# Exploring a minibinder against a MafI family immunity protein

The target is a MafI family immunity protein from Bacillales, or possibly one domain of it.

Target sequence: MNLNILLKEIVRNITNLPLKDEKDILEFIEHEEWGLALETICSVIEQEDITIDKDIFSKIEEAGIYMEMDKSLWEGISKQIR

The binding site is mostly helical. The target's acidic Asp24, Glu27, Glu33 and Glu39 share this surface with hydrophobic Phe28 and Leu36 and polar His31, Thr40 and Ser43.

The starting design is a 76-residue minibinder: NKNEEKQRRYFKRLLRYLAKKIELSEEIEEIKELAEDLKDIIKEARANEELIDEELRETLERAADVLEEAEEELAQ

Folding the sequences together gives this model.
Amino acid sequence: MNLNILLKEIVRNITNLPLKDEKDILEFIEHEEWGLALETICSVIEQEDITIDKDIFSKIEEAGIYMEMDKSLWEGISKQIR
Amino acid sequence: NKNEEKQRRYFKRLLRYLAKKIELSEEIEEIKELAEDLKDIIKEARANEELIDEELRETLERAADVLEEAEEELAQ
């Protein structure tokens, strides 16, 4: 799995993602901080009440599972799927 | 308990975020602001001793190291 490609694809497909947060997340990805990038993605989606489609949620879940992160990280945003 | 797990995740996430932002920043004024925020979050997390498991303790130690290094650089 290429986490750089997967995470960048997630970031680029989130509508209404604040530019400051997008910059931070891309910077984390660039420095191979993939876990922090995903954590930040999930936090911003929840904090900004961003609606995501099912395809993006699936990619978030795939990244979290691959990195062996706790599923509680992304489960809370499943209610924000359109 | 689940409320404690949510609080642990909050602290770990915020500590890691602020510490990484400081490490990556090239602007002295941004580092100053981030360091104050990180200091406050470290203090808050340590005040909640019942939440501190091994992972949070390690996160706190790493964040404190980043803060100390940042404060040394700011003093120069």

It meets the target through its first helix. Each variant is made from, and compared with, the best design so far, called the working design. All structures and outcomes here are computed predictions, untested by experiment.

## Arg16 to Val, Lys20 to Met

Q: The binder's Arg16 forms a salt bridge with target Glu39, while its Lys20 pairs with Glu33 and lies against Phe28 and Leu36. What happens when they become valine and methionine?

A: The variant is predicted to bind much more weakly, and has no reliable placement on the target. Losing the charge pairs is the likely cause, though neither mutation is tested alone.

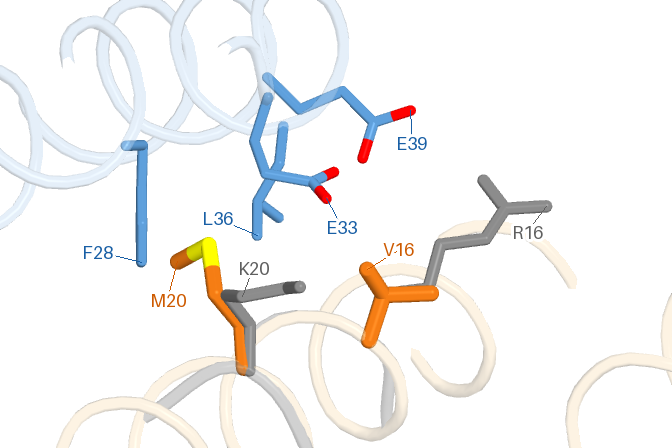
Arg16 to Val and Lys20 to Met overlaid on the earlier pose, with old side chains gray, new ones orange, and target Phe28, Glu33, Leu36 and Glu39 blue. Each close-up shows one of several predicted models, with close polar atoms joined by dashes; the text follows the consensus of the predictions, so the two can differ.

## Tyr17 to Arg, Lys21 to Glu

Q: Binder Tyr17 hydrogen-bonds to target Asp24, binder Lys21 forms a salt bridge with it, and both touch Phe28. How do arginine at 17 and glutamate at 21 compare?

A: They make a poorer predicted binder, with an uncertain position. The pair removes an aromatic ring and could put a negative charge beside Asp24, and either may hurt.

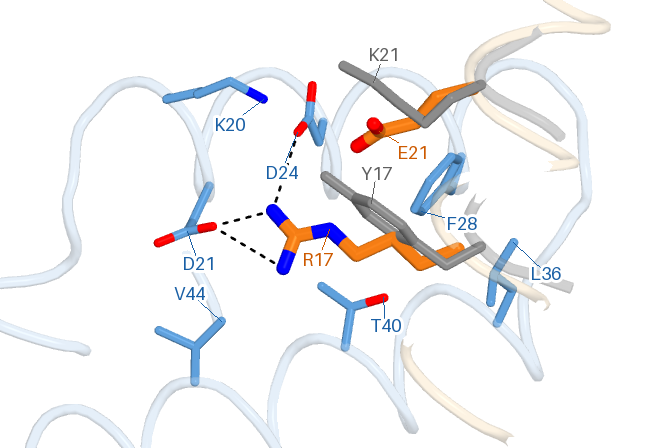
Tyr17 to Arg and Lys21 to Glu, with target residues including Asp24, Phe28, Leu36 and Thr40.

## Arg9 to Gln, Tyr17 to Phe

Q: The binder's Arg9 hydrogen-bonds to target Ser72, as its Tyr17 does to Asp24. What do glutamine at 9 and phenylalanine at 17 do?

A: This variant is predicted to bind more tightly and becomes the working design. Gln9 has no lasting target contact, while Phe17 rests against Asp24 and Phe28. Ring packing may matter more here than the lost hydrogen bonds, but the gain cannot be assigned to either mutation alone.

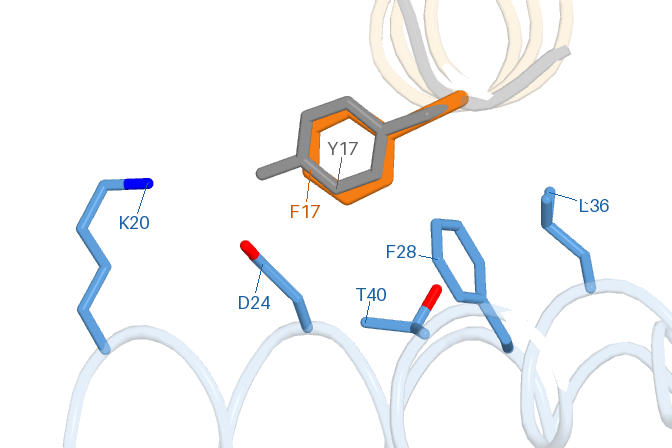
Tyr17 to Phe, with target residues including Asp24, Phe28, Leu36 and Thr40.

## Arg16 to Ser

Q: Binder Arg16 still pairs with target Glu39. What if it becomes a small, polar serine?

A: Predicted binding is much weaker, and no clear binding mode emerges. Serine is short and neutral, so this single mutation suggests that the salt bridge is an important anchor.

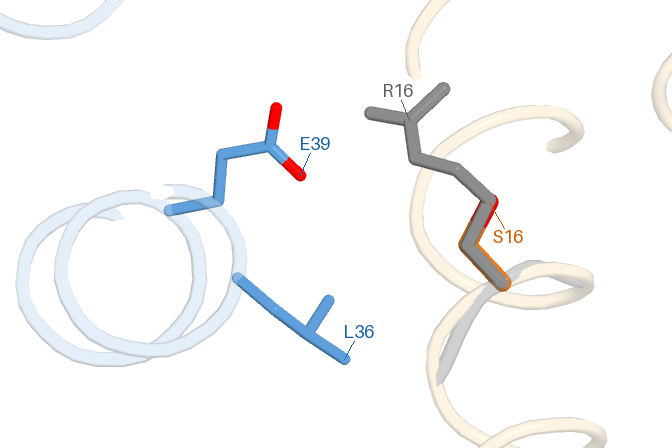
Arg16 to Ser overlaid on the earlier pose, beside target Leu36 and Glu39.

## Leu24 to His

Q: The binder's Leu24 nestles against target Glu27, Phe28 and His31. How does histidine fare there?

A: The result is a much poorer predicted binder that cannot be placed with confidence. A flat, polar ring probably fits this patch less well than leucine's branched hydrocarbon.

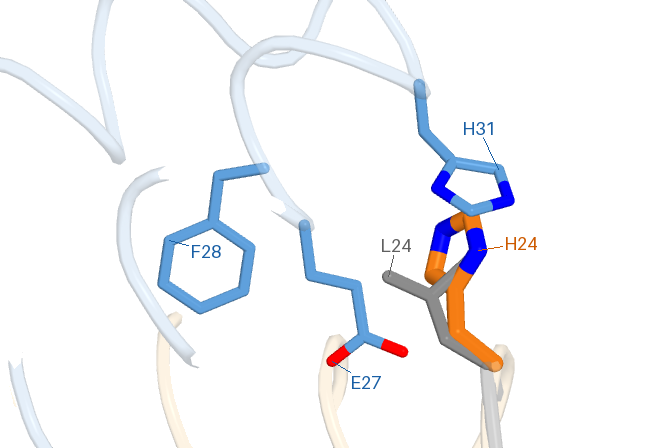
Leu24 to His overlaid on the earlier pose, beside target Glu27, Phe28 and His31.

## Leu24 to Ser

Q: What if the same leucine, next to target Glu27, Phe28 and His31, becomes serine?

A: This variant is predicted to bind much more weakly, with no dependable pose. Serine likely offers too little nonpolar surface to cover the target's rings.

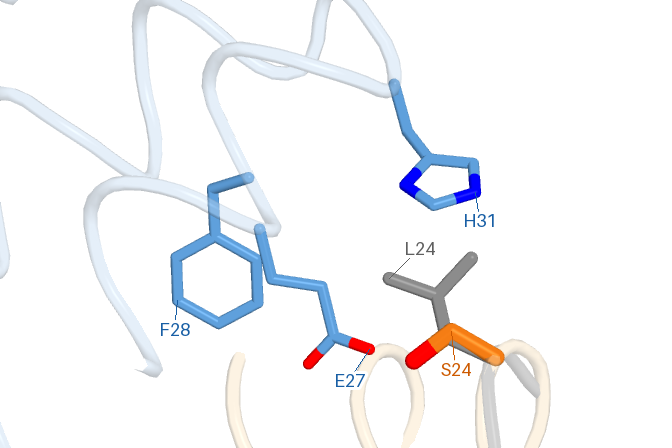
Leu24 to Ser overlaid on the earlier pose, beside target Glu27, Phe28 and His31.

## Arg13 to His, Leu24 to Glu

Q: In the working design, Arg13 only grazes target Glu39, Ser43 and Leu73, while Leu24 sits against Glu27, Phe28 and His31. What comes of histidine at 13 with glutamate at 24?

A: Together they give a much poorer predicted binder, and its docking is unresolved. Glutamate may both spoil the hydrophobic packing and repel target Glu27, but this variant cannot separate the two mutations.

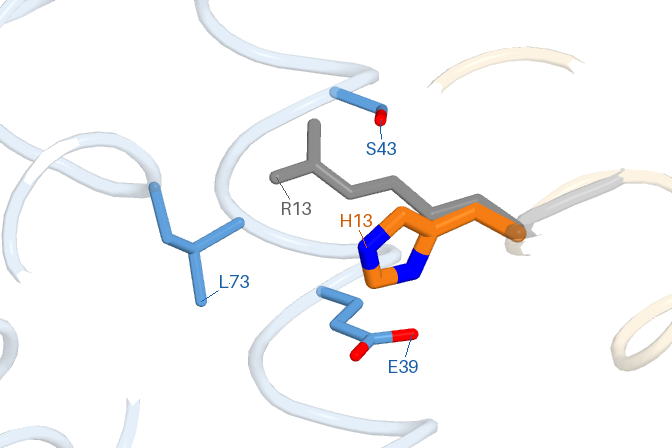
Arg13 to His from the double variant, overlaid on the earlier pose beside target Glu39, Ser43 and Leu73.

## Lys20 to His

Q: Binder Lys20 lies along target Phe28 and Leu36 and pairs with Glu33. How does histidine compare?

A: Binding is predicted to be much weaker, with no trustworthy arrangement of the complex. Lysine offers a hydrocarbon stem for packing and a charged tip for pairing. Shorter and mostly neutral, histidine probably cannot do both jobs.

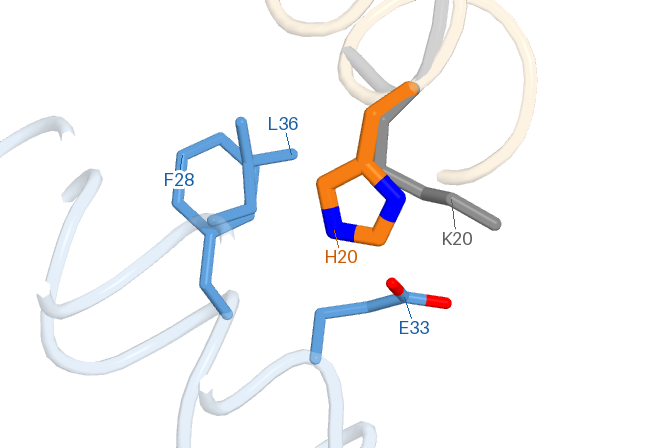
Lys20 to His overlaid on the earlier pose, beside target Phe28, Glu33 and Leu36.

## Lys21 to Asn

Q: The binder's Lys21 touches target Phe28 and forms a salt bridge with Asp24. What does asparagine do in its place?

A: It makes a much poorer predicted binder whose position is unclear. Asparagine can form hydrogen bonds, but it lacks the charge and reach that seem to matter beside Asp24.

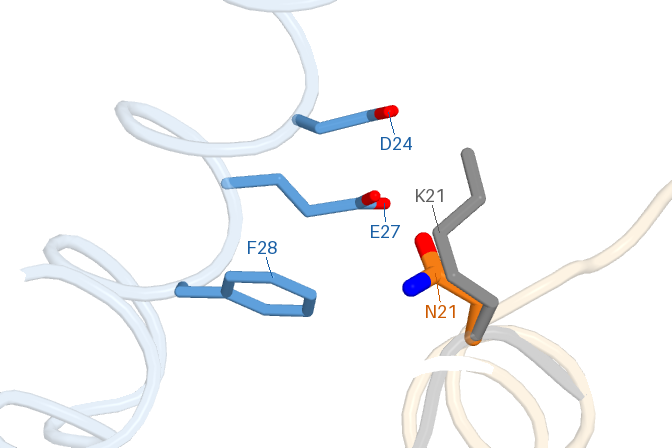
Lys21 to Asn overlaid on the earlier pose, beside target Asp24, Glu27 and Phe28.

## Arg13 to Lys

Q: Binder Arg13 makes only glancing contact with target Glu39, Ser43 and Leu73. What happens with lysine, which keeps the charge?

A: The variant is predicted to bind more weakly. Lys13 brushes the same residues just as lightly, so the contacts do not explain the drop.

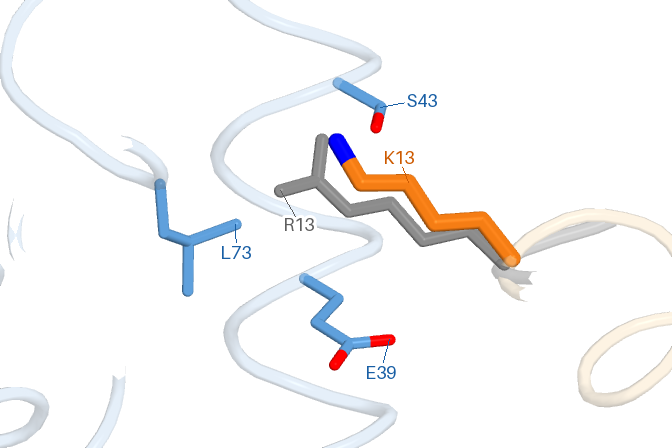
Arg13 to Lys, with target Glu39, Ser43 and Leu73.

## Arg13 to Lys, Phe17 to Tyr

Q: The binder's Arg13 skims target Glu39, Ser43 and Leu73, and its Phe17 leans on Asp24 and Phe28. What if lysine at 13 comes with tyrosine at 17?

A: Predicted binding is much weaker. Lys13 now packs against Glu39, and Tyr17 hydrogen-bonds to Asp24 while still touching Phe28. The loss is larger than with Lys13 alone, which suggests the hydroxyl carries a cost, perhaps because its hydrogen bond does not repay the loss of surrounding water.

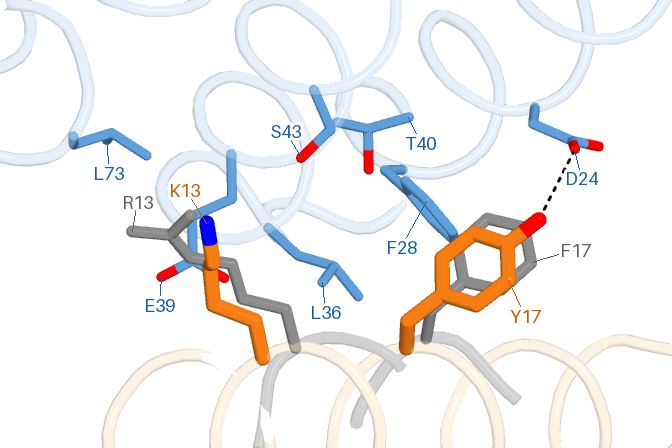
Arg13 to Lys and Phe17 to Tyr, with target residues including Asp24, Phe28, Glu39 and Thr40.

## Leu24 to Lys

Q: Binder Leu24 touches the target's acidic Glu27 as well as Phe28 and His31. How does a positively charged lysine fare?

A: It is predicted to bind much more weakly, without a well-defined pose. Any attraction to Glu27 apparently fails to replace leucine's packing, in line with the other polar residues tried here.

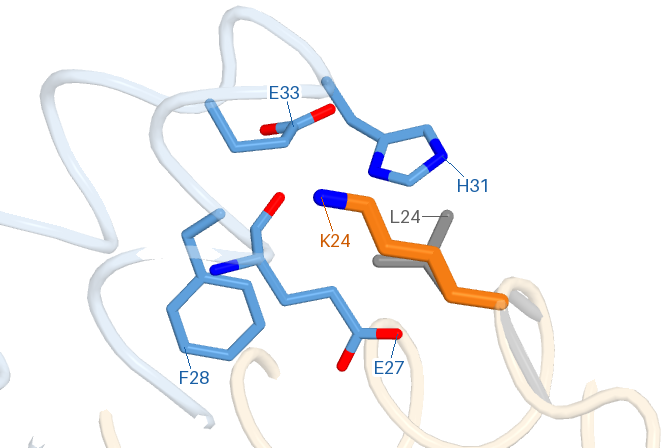
Leu24 to Lys overlaid on the earlier pose, beside target Glu27, Phe28, His31 and Glu33.

## Arg13 to His

Q: Binder Arg13 remains in loose contact with target Glu39, Ser43 and Leu73. What does histidine do as the only mutation?

A: This variant is predicted to bind much more tightly and becomes the working design. His13 packs against Glu39 and Thr40 and hydrogen-bonds to Thr40, and the binder's Phe17 now touches Thr40 too. The compact ring seems to let this part of the helix seat more snugly. In hindsight, Leu24 to Glu probably caused the loss in the earlier pairing.

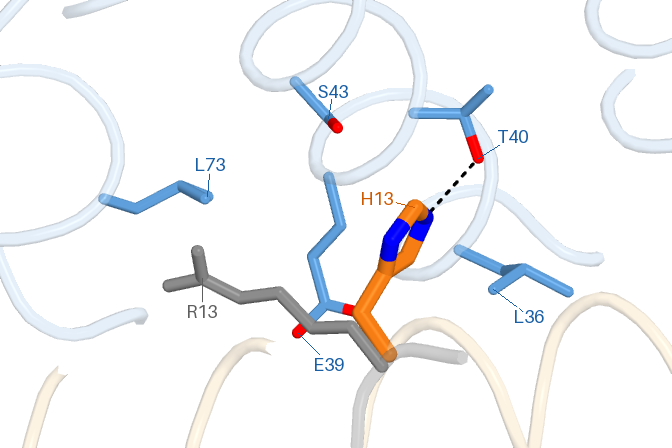
Arg13 to His, with target Leu36, Glu39, Thr40, Ser43 and Leu73.

## Glu50 to His, Arg62 to Lys

Q: Glu50 lies in a binder loop and Arg62 in its third helix, neither in regular contact with the target. What follows when they become histidine and lysine?

A: Predicted binding is about the same, and the mutations are not kept. The new residues also stay out of the interface, which likely explains the result.

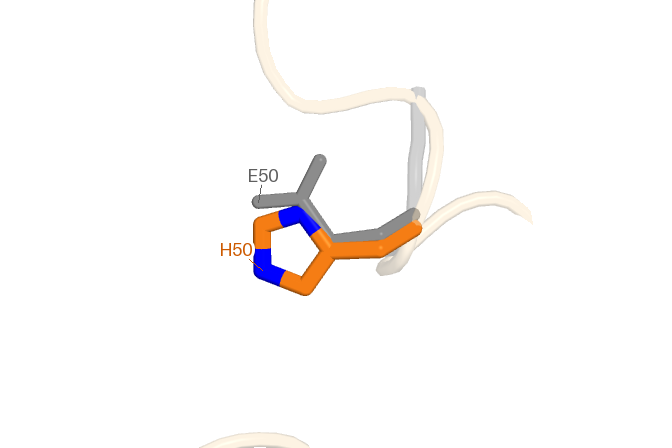
Glu50 to His, with no target residue near enough to draw.

## His13 to Tyr, Phe17 to Tyr

Q: Binder His13 touches target Glu39 and hydrogen-bonds to Thr40, while Phe17 meets Asp24, Phe28 and Thr40. What if both become tyrosine?

A: The variant is a poorer predicted binder. Tyr13 keeps the hydrogen bond and spreads across Leu36, Glu39, Thr40 and Ser43. Tyr17 bonds to Asp24 and stays on Phe28, but loses Thr40. Given its earlier showing, Tyr17 may be responsible, although Tyr13 is not tested alone.

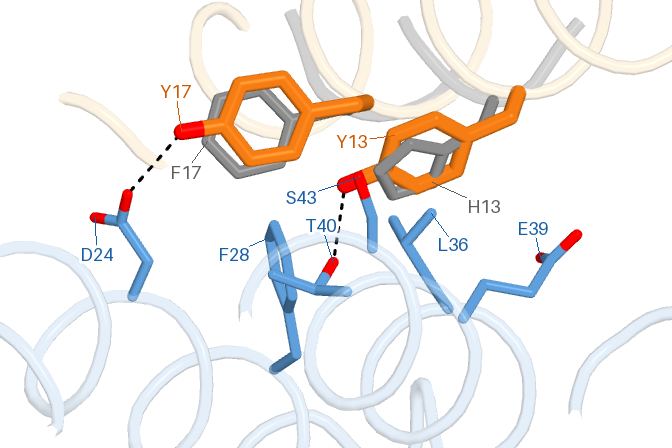
His13 to Tyr and Phe17 to Tyr, with target Asp24, Phe28, Leu36, Glu39, Thr40 and Ser43.

## Asn1 to Ser

Q: Asn1, at the binder's amino terminus, has no persistent target contact. What does serine change?

A: Predicted binding is essentially unchanged, so the working design keeps Asn1. Ser1 does not engage the target either, and presumably has little influence on the interface.

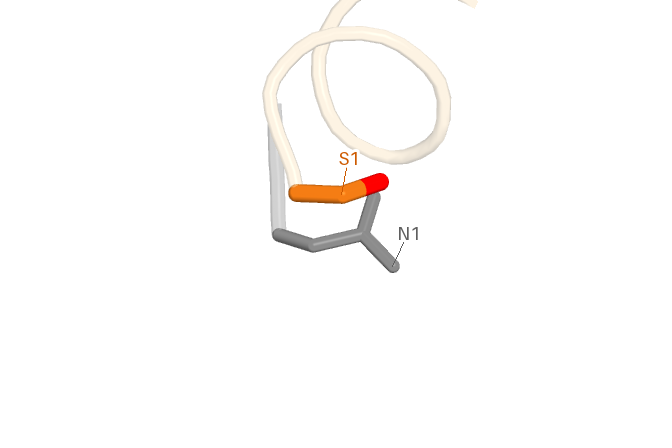
Asn1 to Ser, with no target residue near enough to draw.

## His13 to Asn

Q: The binder's His13 rests on target Glu39 and Thr40, hydrogen-bonding to the latter. How does asparagine, another polar side chain, compare?

A: It gives a much poorer predicted binder. Asn13 still touches Glu39 but loses both the packing and the hydrogen bond with Thr40. Polarity alone appears insufficient without suitable reach and shape.

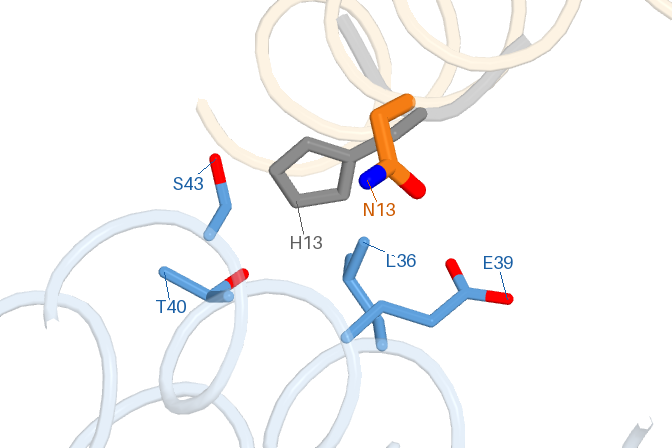
His13 to Asn, with target Leu36, Glu39, Thr40 and Ser43.

## Phe17 to Ile

Q: Binder Phe17 spans target Asp24, Phe28 and Thr40. What happens with isoleucine, which is also hydrophobic?

A: The variant is predicted to bind much more weakly. Ile17 retains only Phe28, and the binder's His13 loses its hydrogen bond to Thr40. The broad ring probably both fills this space and helps position His13, one helical turn away.

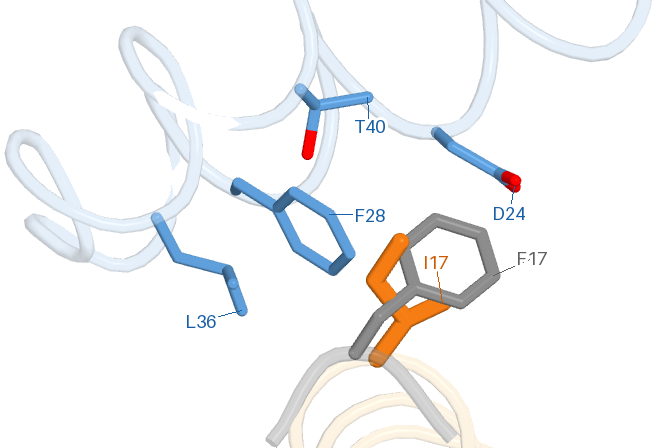
Phe17 to Ile, with target Asp24, Phe28, Leu36 and Thr40.

## The final design

The best design carries Arg9 to Gln, Arg13 to His and Tyr17 to Phe. It is predicted to bind much more tightly than the start, and its interface is modelled with confidence.

Final sequence: NKNEEKQRQYFKHLLRFLAKKIELSEEIEEIKELAEDLKDIIKEARANEELIDEELRETLERAADVLEEAEEELAQ

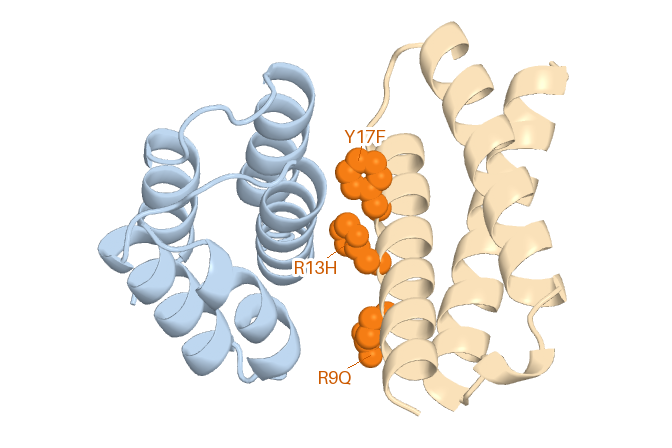
The whole final complex, with the target pale blue, the binder pale orange and side chains that differ from the start as orange spheres.

## What this target wants from a binder

The predictions favor one helical face that combines close packing with positive charge. Binder Arg16, Lys20 and Lys21 pair with target Glu39, Glu33 and Asp24 respectively, and both lysines also lie against Phe28. Long, basic side chains suit these positions, since a shorter, largely neutral replacement at any one sharply weakens predicted binding.

At binder position 13, the predictions favor histidine, hydrogen-bonded to target Thr40, over arginine, lysine or asparagine. At 17 they favor phenylalanine, whose ring reaches across target Asp24, Phe28 and Thr40. At 24 they favor hydrophobic leucine against target Glu27, Phe28 and His31, though no other nonpolar residue is tried there.

The things to avoid are lost positive charge at 16, 20 or 21, a polar or charged residue at 24, and isoleucine or probably tyrosine at 17. The mutations tried away from the interface make little predicted difference.